# Reading mutations in a minibinder against a COQ10 START domain protein

The target is a bacterial protein annotated as a coenzyme Q-binding protein with a COQ10 START domain. The site spans a face of strands, the neighboring loops and a helix bearing hydrophobic and charged side chains.

Target sequence: MRMPIELGVLSAALLLASGPVRAAGEAEVRTAQIAEEGSSISWGHAVAIIDEPIDEVLPVVVDYANYVQFMPNFTKSKVLAQRGHRAMVYMEVSVASGTFTLWGQLTFSESAGDGEARLVEARLVDGNMNAFRATWRLVPVDGGARTEVDFRIYVHPDMPLPSAVFSRENERAAGKTVRALRTRVAAAATRS

Starting binder, a helical design of 85 residues: MEEYLYSPESREILRKNAGKYPKTPEEVIRFLANILLYFYDGIVKDELIKAVAQSFIDKYGDESGLDYEEVVAKLRAAVEKLKKK

The predicted pose of the binder on its target:
Amino acid sequence: MRMPIELGVLSAALLLASGPVRAAGEAEVRTAQIAEEGSSISWGHAVAIIDEPIDEVLPVVVDYANYVQFMPNFTKSKVLAQRGHRAMVYMEVSVASGTFTLWGQLTFSESAGDGEARLVEARLVDGNMNAFRATWRLVPVDGGARTEVDFRIYVHPDMPLPSAVFSRENERAAGKTVRALRTRVAAAATRS
Amino acid sequence: MEEYLYSPESREILRKNAGKYPKTPEEVIRFLANILLYFYDGIVKDELIKAVAQSFIDKYGDESGLDYEEVVAKLRAAVEKLKKK
């Protein structure tokens, strides 16, 4: 690690520019926690570049019925209804090798963001969580050859755990989700 | 799309999950120990155990029949027992 003690203001910027040391094999998924006003629980945040055009990435993000094939620990993902860019989806995620199942009936909405951005937002309708929200922001970059992915997730399971535990797991979940998306998109591109 | 919230299919899914939630204070404590070991890759520090015990008391209070020190002791024991798996 570099010189942490001279850190006032400028050294924090240098640390961010250099990034933390990461395990080999999984480059360029950056994660952080984002504060939520009125909550002691933070959003998990993950950002990565996927080496495929947005037209190859967005269909994977909205392939809700097949999340069980590539999203970590998903045991069910069933589209209950779909009307254009909105869907109602039932999902289950296994925690601690099946010790606990998080489940929810969610709405997903696709929309346009600023510029060429595409947005996908998930909100909880019913489930065993106190709160669930997730957002995908996809932006074409490098003349449309690649896609910037910004994923944010906020999960507050109905468990008596400190807020910091939930915040840490939200960040970890965000990173795992974006890595799973990148792997899935890469596999689909190889098969074409 | 409120008709889809309680379709026979959705009700079947909810019914299958209803029995998987812990019911007794001891079951909740074992459940929390599993979750902590999973979240922290098998390394659960005592400071975290104490913070979780406080969260347990904040949520269940008198309904649990346990005080803070009992929850700490039970959570420590559950974590140690589960580490041997």

All structures and outcomes here come from computer prediction, not from laboratory measurement. Each variant is built on the best design so far, called the reference, and ranked against it. Residues belong to the binder unless marked as the target's.

## Tyrosine 38 to glutamate

Tyr38, in helix 3, hydrogen bonds to target Asn73 and rests against target Ala96. Is the binder worse with glutamate here?

No, it is predicted to bind better and becomes the reference. Glu38 keeps only the alanine contact, while Ile35 reaches target Met159 and Asn17 loses its hydrogen bond to target Glu92. Removing the ring may let helix 3 settle more closely.

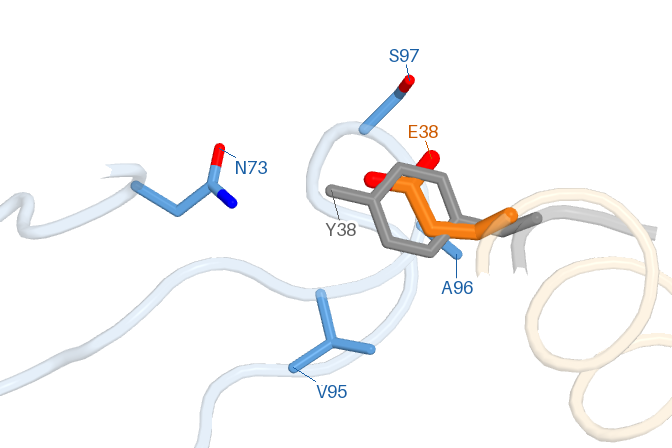
Tyrosine 38 to glutamate, with the old side chain gray, the new one orange and target Asn73, Val95, Ala96 and Ser97 blue. Only one of the repeated predictions is pictured each time, with dashes for its possible hydrogen bonds; the discussion ignores those that don't recur across predictions.

## Glutamate 3 to aspartate and lysine 20 to arginine

Glu3, in helix 1, has no lasting target contact, and loop residue Lys20 only grazes target Phe100. What would you expect aspartate and arginine to do to binding?

They are predicted to weaken it greatly, so neither is kept. No reliable pose emerges, leaving the cost of these charge-preserving mutations unexplained.

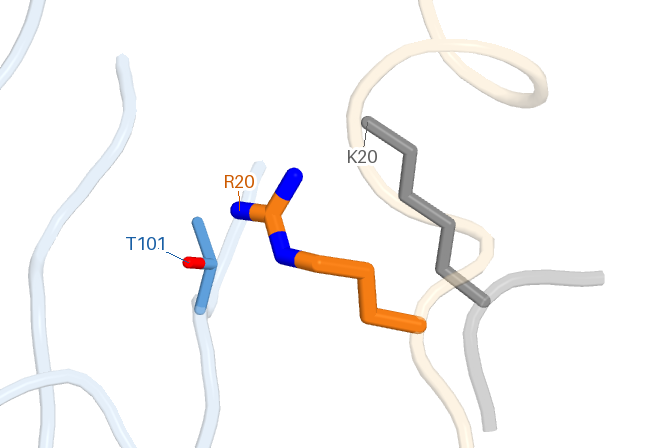
Lysine 20 to arginine, overlaid on the reference pose near target Thr101.

## Glutamate 3 to tryptophan and tyrosine 40 to leucine

Unlike the unengaged Glu3, Tyr40 in helix 3 lies against target Val165 and Arg168. What affinity change is expected with tryptophan and leucine?

A large predicted decrease, and the reference stays. The binder cannot be placed confidently. Losing the tyrosine's packing is a plausible cause, but this pair does not separate the two mutations.

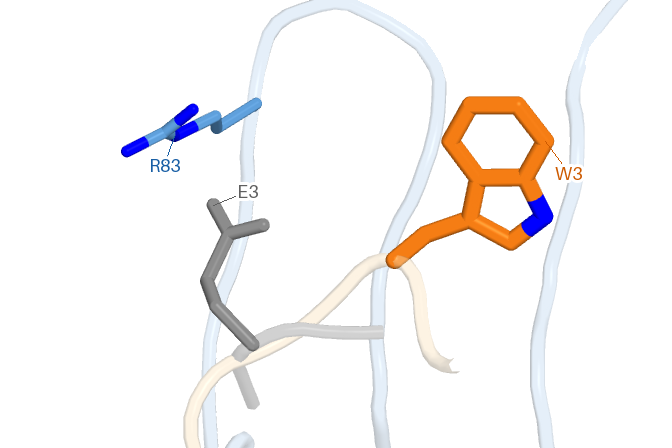
Glutamate 3 to tryptophan, overlaid on the reference pose near target Arg83.

## Phenylalanine 39 to valine

Phe39, in helix 3, touches target Val95, Val165 and Glu169 and has a backbone hydrogen bond to target Arg168. Could valine cost the binder some grip?

No, the modelled grip tightens, and valine is carried forward. Val39 sits against target Arg168 and Glu169 and keeps the backbone bond. Both it and Glu38 gain backbone bonds to target Arg172, and Leu36 reaches target Val165. The smaller side chain probably lets the binder's backbone approach the arginines.

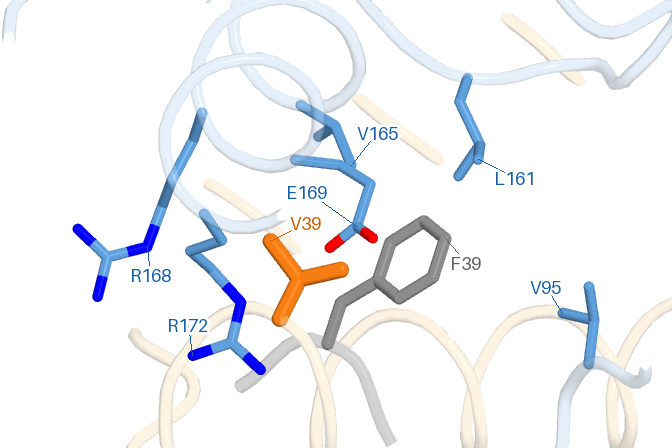
Phenylalanine 39 to valine among target Val95, Val165, Arg168, Glu169 and Arg172.

## Tyrosine 21 to tryptophan

Loop residue Tyr21 leans on target Phe100 and hydrogen bonds to the backbone of target Asp158. What consequence does tryptophan have for binding?

Essentially none is predicted, so tyrosine stays. Trp21 touches target Phe100, Asp158 and Met159 without the hydrogen bond, suggesting either an even trade or contacts that matter little.

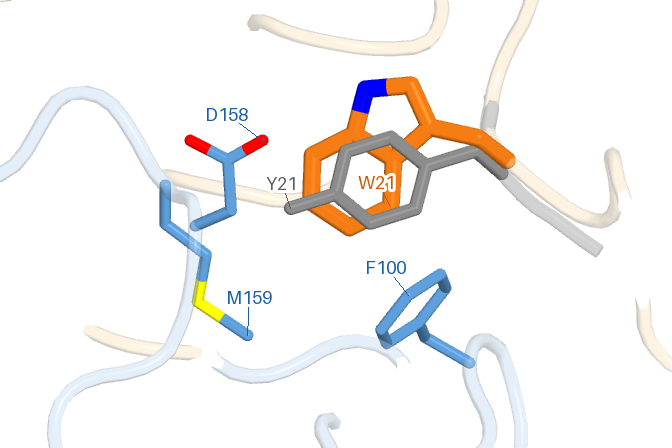
Tyrosine 21 to tryptophan near target Phe100, Asp158 and Met159, with the reference overlaid on the variant's pose.

## Valine 52 to leucine

Val52, in helix 4, nestles against target Leu161 and Pro162. Does leucine make this a worse binder?

Yes, it is predicted to bind far worse, and valine stays. Leu52 still meets target Leu161 but loses the proline. The longer side chain probably fits this loop poorly, despite being hydrophobic too.

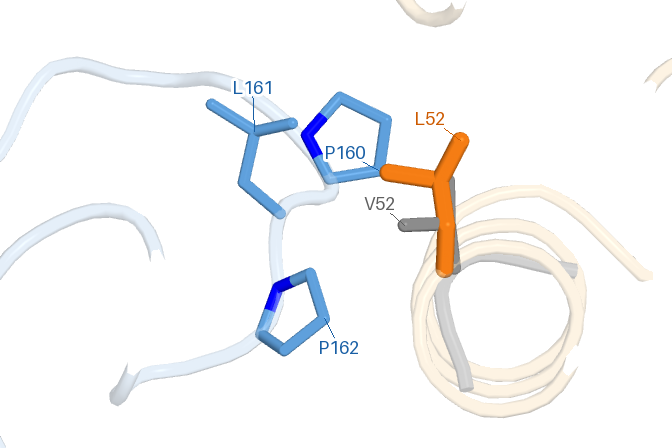
Valine 52 to leucine beside target Pro160, Leu161 and Pro162.

## Glutamate 38 to isoleucine and serine 55 to asparagine

Glu38 bonds through its backbone to target Arg172, while Ser55 in helix 4 touches target Pro160 and Leu161. What would you expect from isoleucine and asparagine?

Weaker binding is predicted, and the pair is dropped. The backbone bond survives and Asn55 adds target Pro162, so the contacts offer no clear explanation. Losing negative charge near the arginine might contribute.

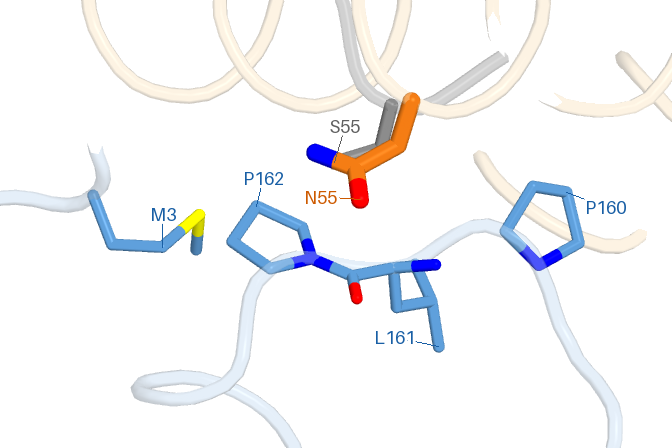
Serine 55 to asparagine beside target Met3, Pro160, Leu161 and Pro162.

## Tyrosine 21 to leucine

Tyr21 still engages target Phe100 and Asp158. What is the expected affinity change with leucine?

None to speak of in the prediction, and the reference stays. Leu21 makes no persistent target contact, which suggests that the tyrosine's interactions are dispensable.

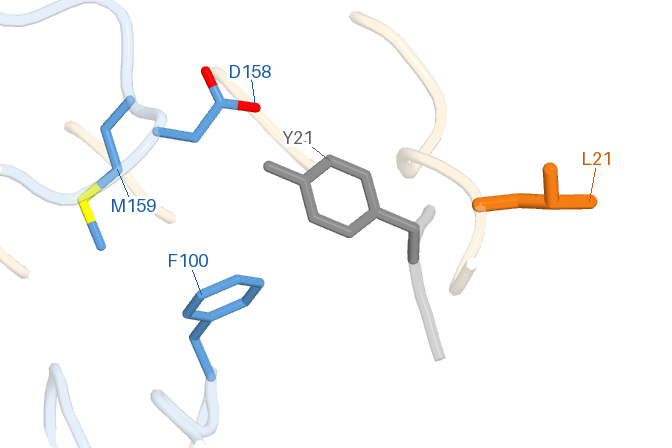
Tyrosine 21 to leucine near target Phe100, Asp158 and Met159.

## Isoleucine 13 to tyrosine and leucine 32 to isoleucine

Ile13, in helix 2, touches target Tyr90, and Leu32, in helix 3, meets target Pro160 and Leu161. Could tyrosine and isoleucine loosen the grip?

Yes, the computed grip loosens sharply, and neither is kept. Both positions retain their partners and Tyr13 adds target Lys78 and Leu80, but Asn17 trades target Tyr90 and Trp103 for target Lys76. The ring may displace helix 2, or the branching of Ile32 may fit badly.

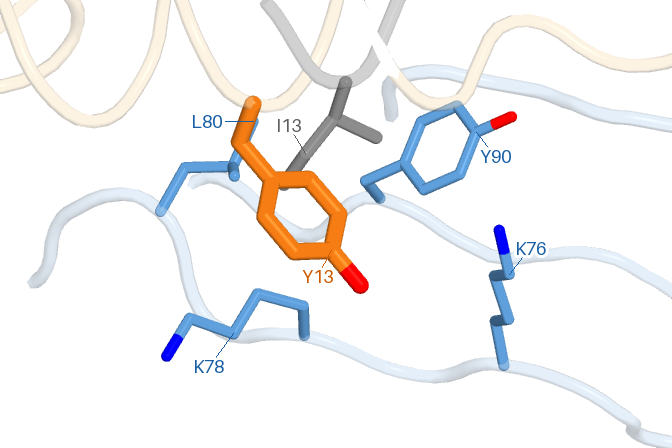
Isoleucine 13 to tyrosine near target Lys76, Lys78, Leu80 and Tyr90, with the reference overlaid on the variant's pose.

## Valine 52 to isoleucine

Isoleucine keeps the branching of Val52 and adds one carbon beside target Leu161 and Pro162. What does that do to binding?

Predicted binding becomes much weaker, so valine remains. There is no dependable pose to inspect, but together with the leucine result, this suggests little spare room here.

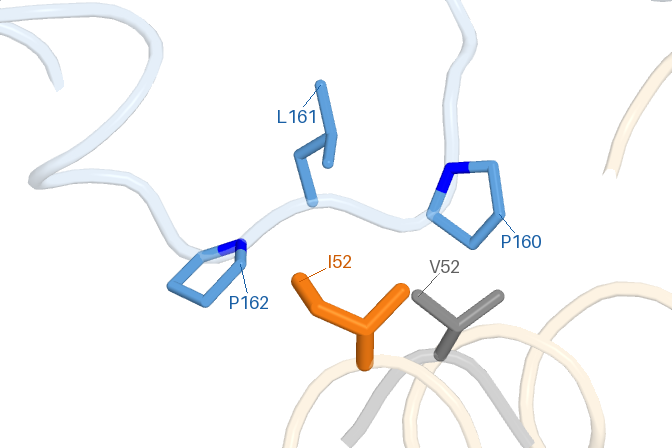
Valine 52 to isoleucine beside target Pro160, Leu161 and Pro162.

## Tyrosine 40 to serine

Tyr40 covers target Val165 and Arg168. Is the binder worse with serine?

Yes, far worse by prediction, and tyrosine stays. The complex has no trustworthy pose. Serine offers a hydroxyl but no ring, so broad aromatic packing probably matters, consistent with the earlier variant containing Leu40.

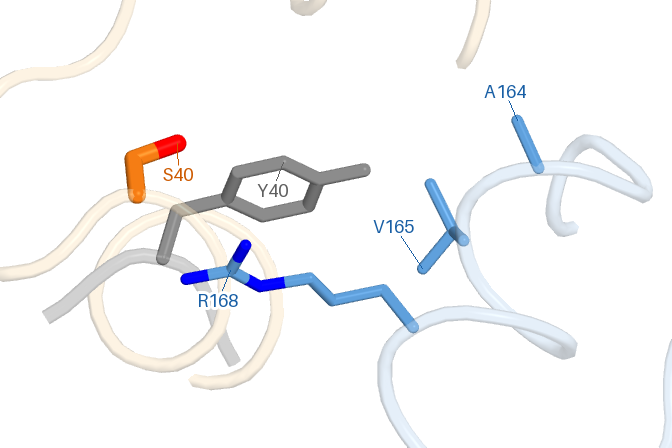
Tyrosine 40 to serine beside target Ala164, Val165 and Arg168.

## Isoleucine 13 to glutamine and asparagine 34 to isoleucine

Ile13 rests on target Tyr90, and Asn34, in helix 3, on target Ala96. How would you expect glutamine and isoleucine to affect binding?

They are predicted to strengthen it, and both join the reference. Gln13 has no steady partner, Leu14 takes up target Tyr90, and Ser10 and Asn17 lose hydrogen bonds. Ile34 keeps the alanine contact and may suit that nonpolar surface better, though neither mutation is tested alone.

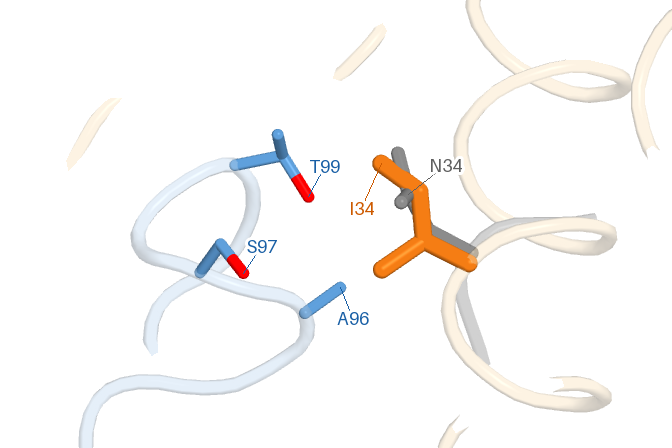
Asparagine 34 to isoleucine near target Ala96, Ser97 and Thr99.

## Valine 39 to tyrosine and lysine 59 to histidine

Val39 touches target Arg168 and Glu169. Lys59, in helix 4, touches target Pro160 and forms a salt bridge with target Asp158. What affinity change should tyrosine and histidine bring?

A computed decrease, so the reference holds. Tyr39 meets target Val165 and Glu169, while Glu38 loses its bond to target Arg172 and Asp41 its salt bridge to target Arg168. His59 also gives up its salt bridge. Renewed bulk at 39, lost charge at 59, or both could be responsible.

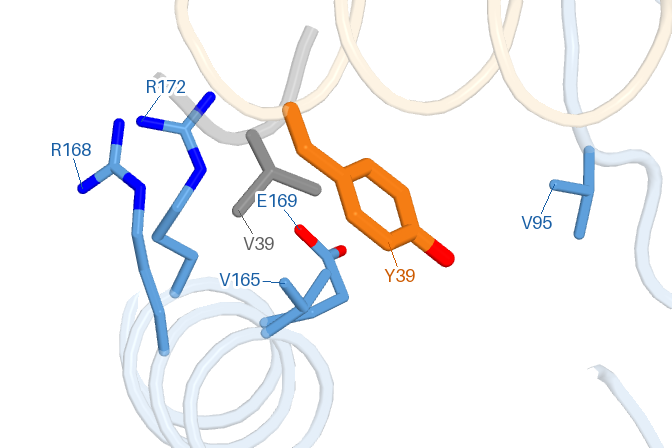
Valine 39 to tyrosine among target Val95, Val165, Arg168, Glu169 and Arg172.

## Glutamate 2 to methionine and phenylalanine 31 to alanine

Glu2, in helix 1, has no regular partner, whereas Phe31, in helix 3, contacts target Ala96, Phe100 and Met159. Could methionine and alanine cost some grip?

No, the predicted grip tightens, and both are carried forward. Met2 reaches target Ala81, while Ala31 and Pro22 meet target Thr99. Removing the ring may ease the fit against the target, but its share of the gain is unknown.

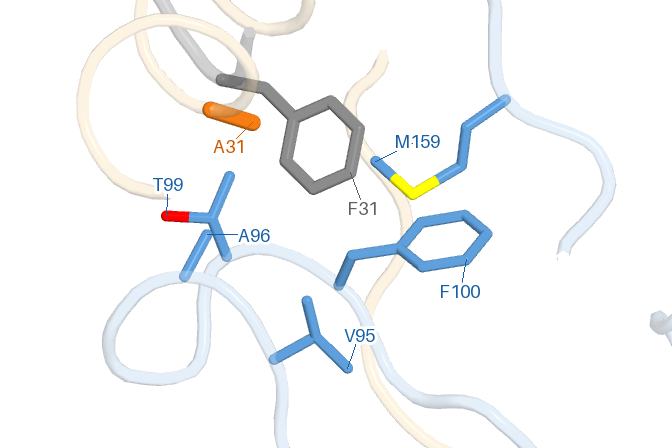
Phenylalanine 31 to alanine near target Ala96, Thr99, Phe100 and Met159.

## Tyrosine 6 to leucine and tyrosine 21 to asparagine

Tyr6, in helix 1, touches target Met88. Tyr21 rests on target Phe100, now hydrogen bonding to target Trp103 and Asn128. What follows for binding with leucine and asparagine?

Modelled binding is about unchanged, and the reference stays. Leu6 just brushes target Gln105, while Asn21 keeps the phenylalanine contact and bonds to the backbone of target Thr101. Position 21 again appears tolerant.

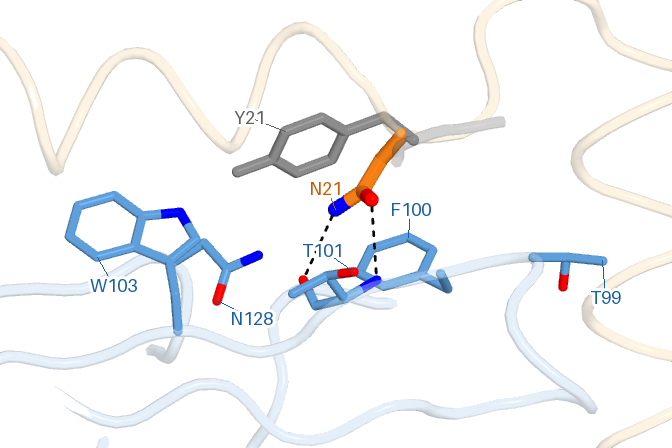
Tyrosine 21 to asparagine near target Phe100, Thr101, Trp103 and Asn128.

## Methionine 2 to glutamine

Met2 lies against target Ala81. Is the binder worse with glutamine?

No, it is predicted to bind about the same, and methionine stays. Gln2 loses the contact at no evident cost, hinting that Ala31 mattered more in the earlier pair.

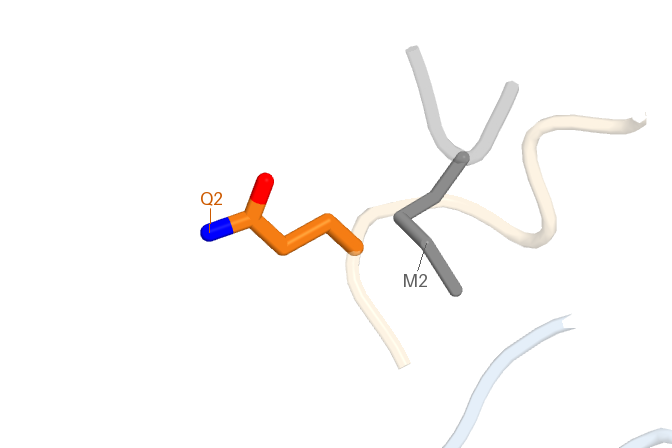
Methionine 2 to glutamine, with the reference overlaid on the variant's pose and no target residue close enough to draw.

## The combined mutations

The best design carries Met2, Gln13, Ala31, Ile34, Glu38 and Val39. It is predicted to bind far better than the start, with a confidently modelled interface.

Final sequence: MMEYLYSPESREQLRKNAGKYPKTPEEVIRALAIILLEVYDGIVKDELIKAVAQSFIDKYGDESGLDYEEVVAKLRAAVEKLKKK

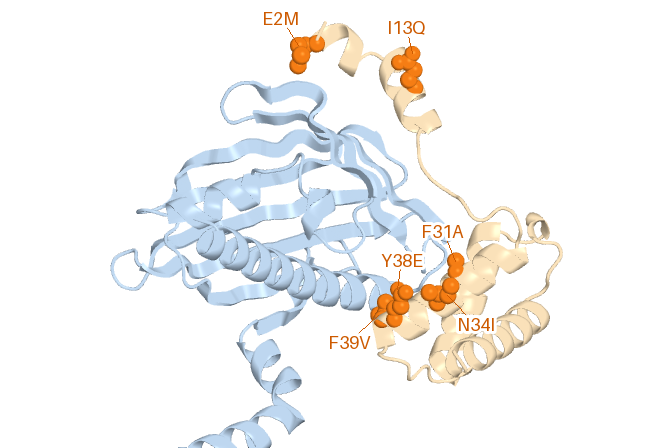
The final complex, with the target pale blue, the binder pale orange and side chains that differ from the start as orange spheres.

## What this target wants

The predictions favor an interface carried by binder helices 3 and 4. Against the target helix, they favor aromatic Tyr40 beside compact Val39, with Asp41 and the backbone at 38 and 39 engaging target Arg168 and Arg172. Along the target loop from Asp158 to Pro162, they favor valine at 52. Leu32, small Ser55 and positive Lys59 also seem worth keeping there, as do small Ala31 and nonpolar Ile34 near target Thr99 and Ala96, though this evidence comes from paired mutations.

Positions 2 and 21 appear forgiving. The predictions argue against enlarging Val52, removing the ring at 40 and placing aromatic side chains at 38 or 39, and less certainly against a ring at 13 or 31.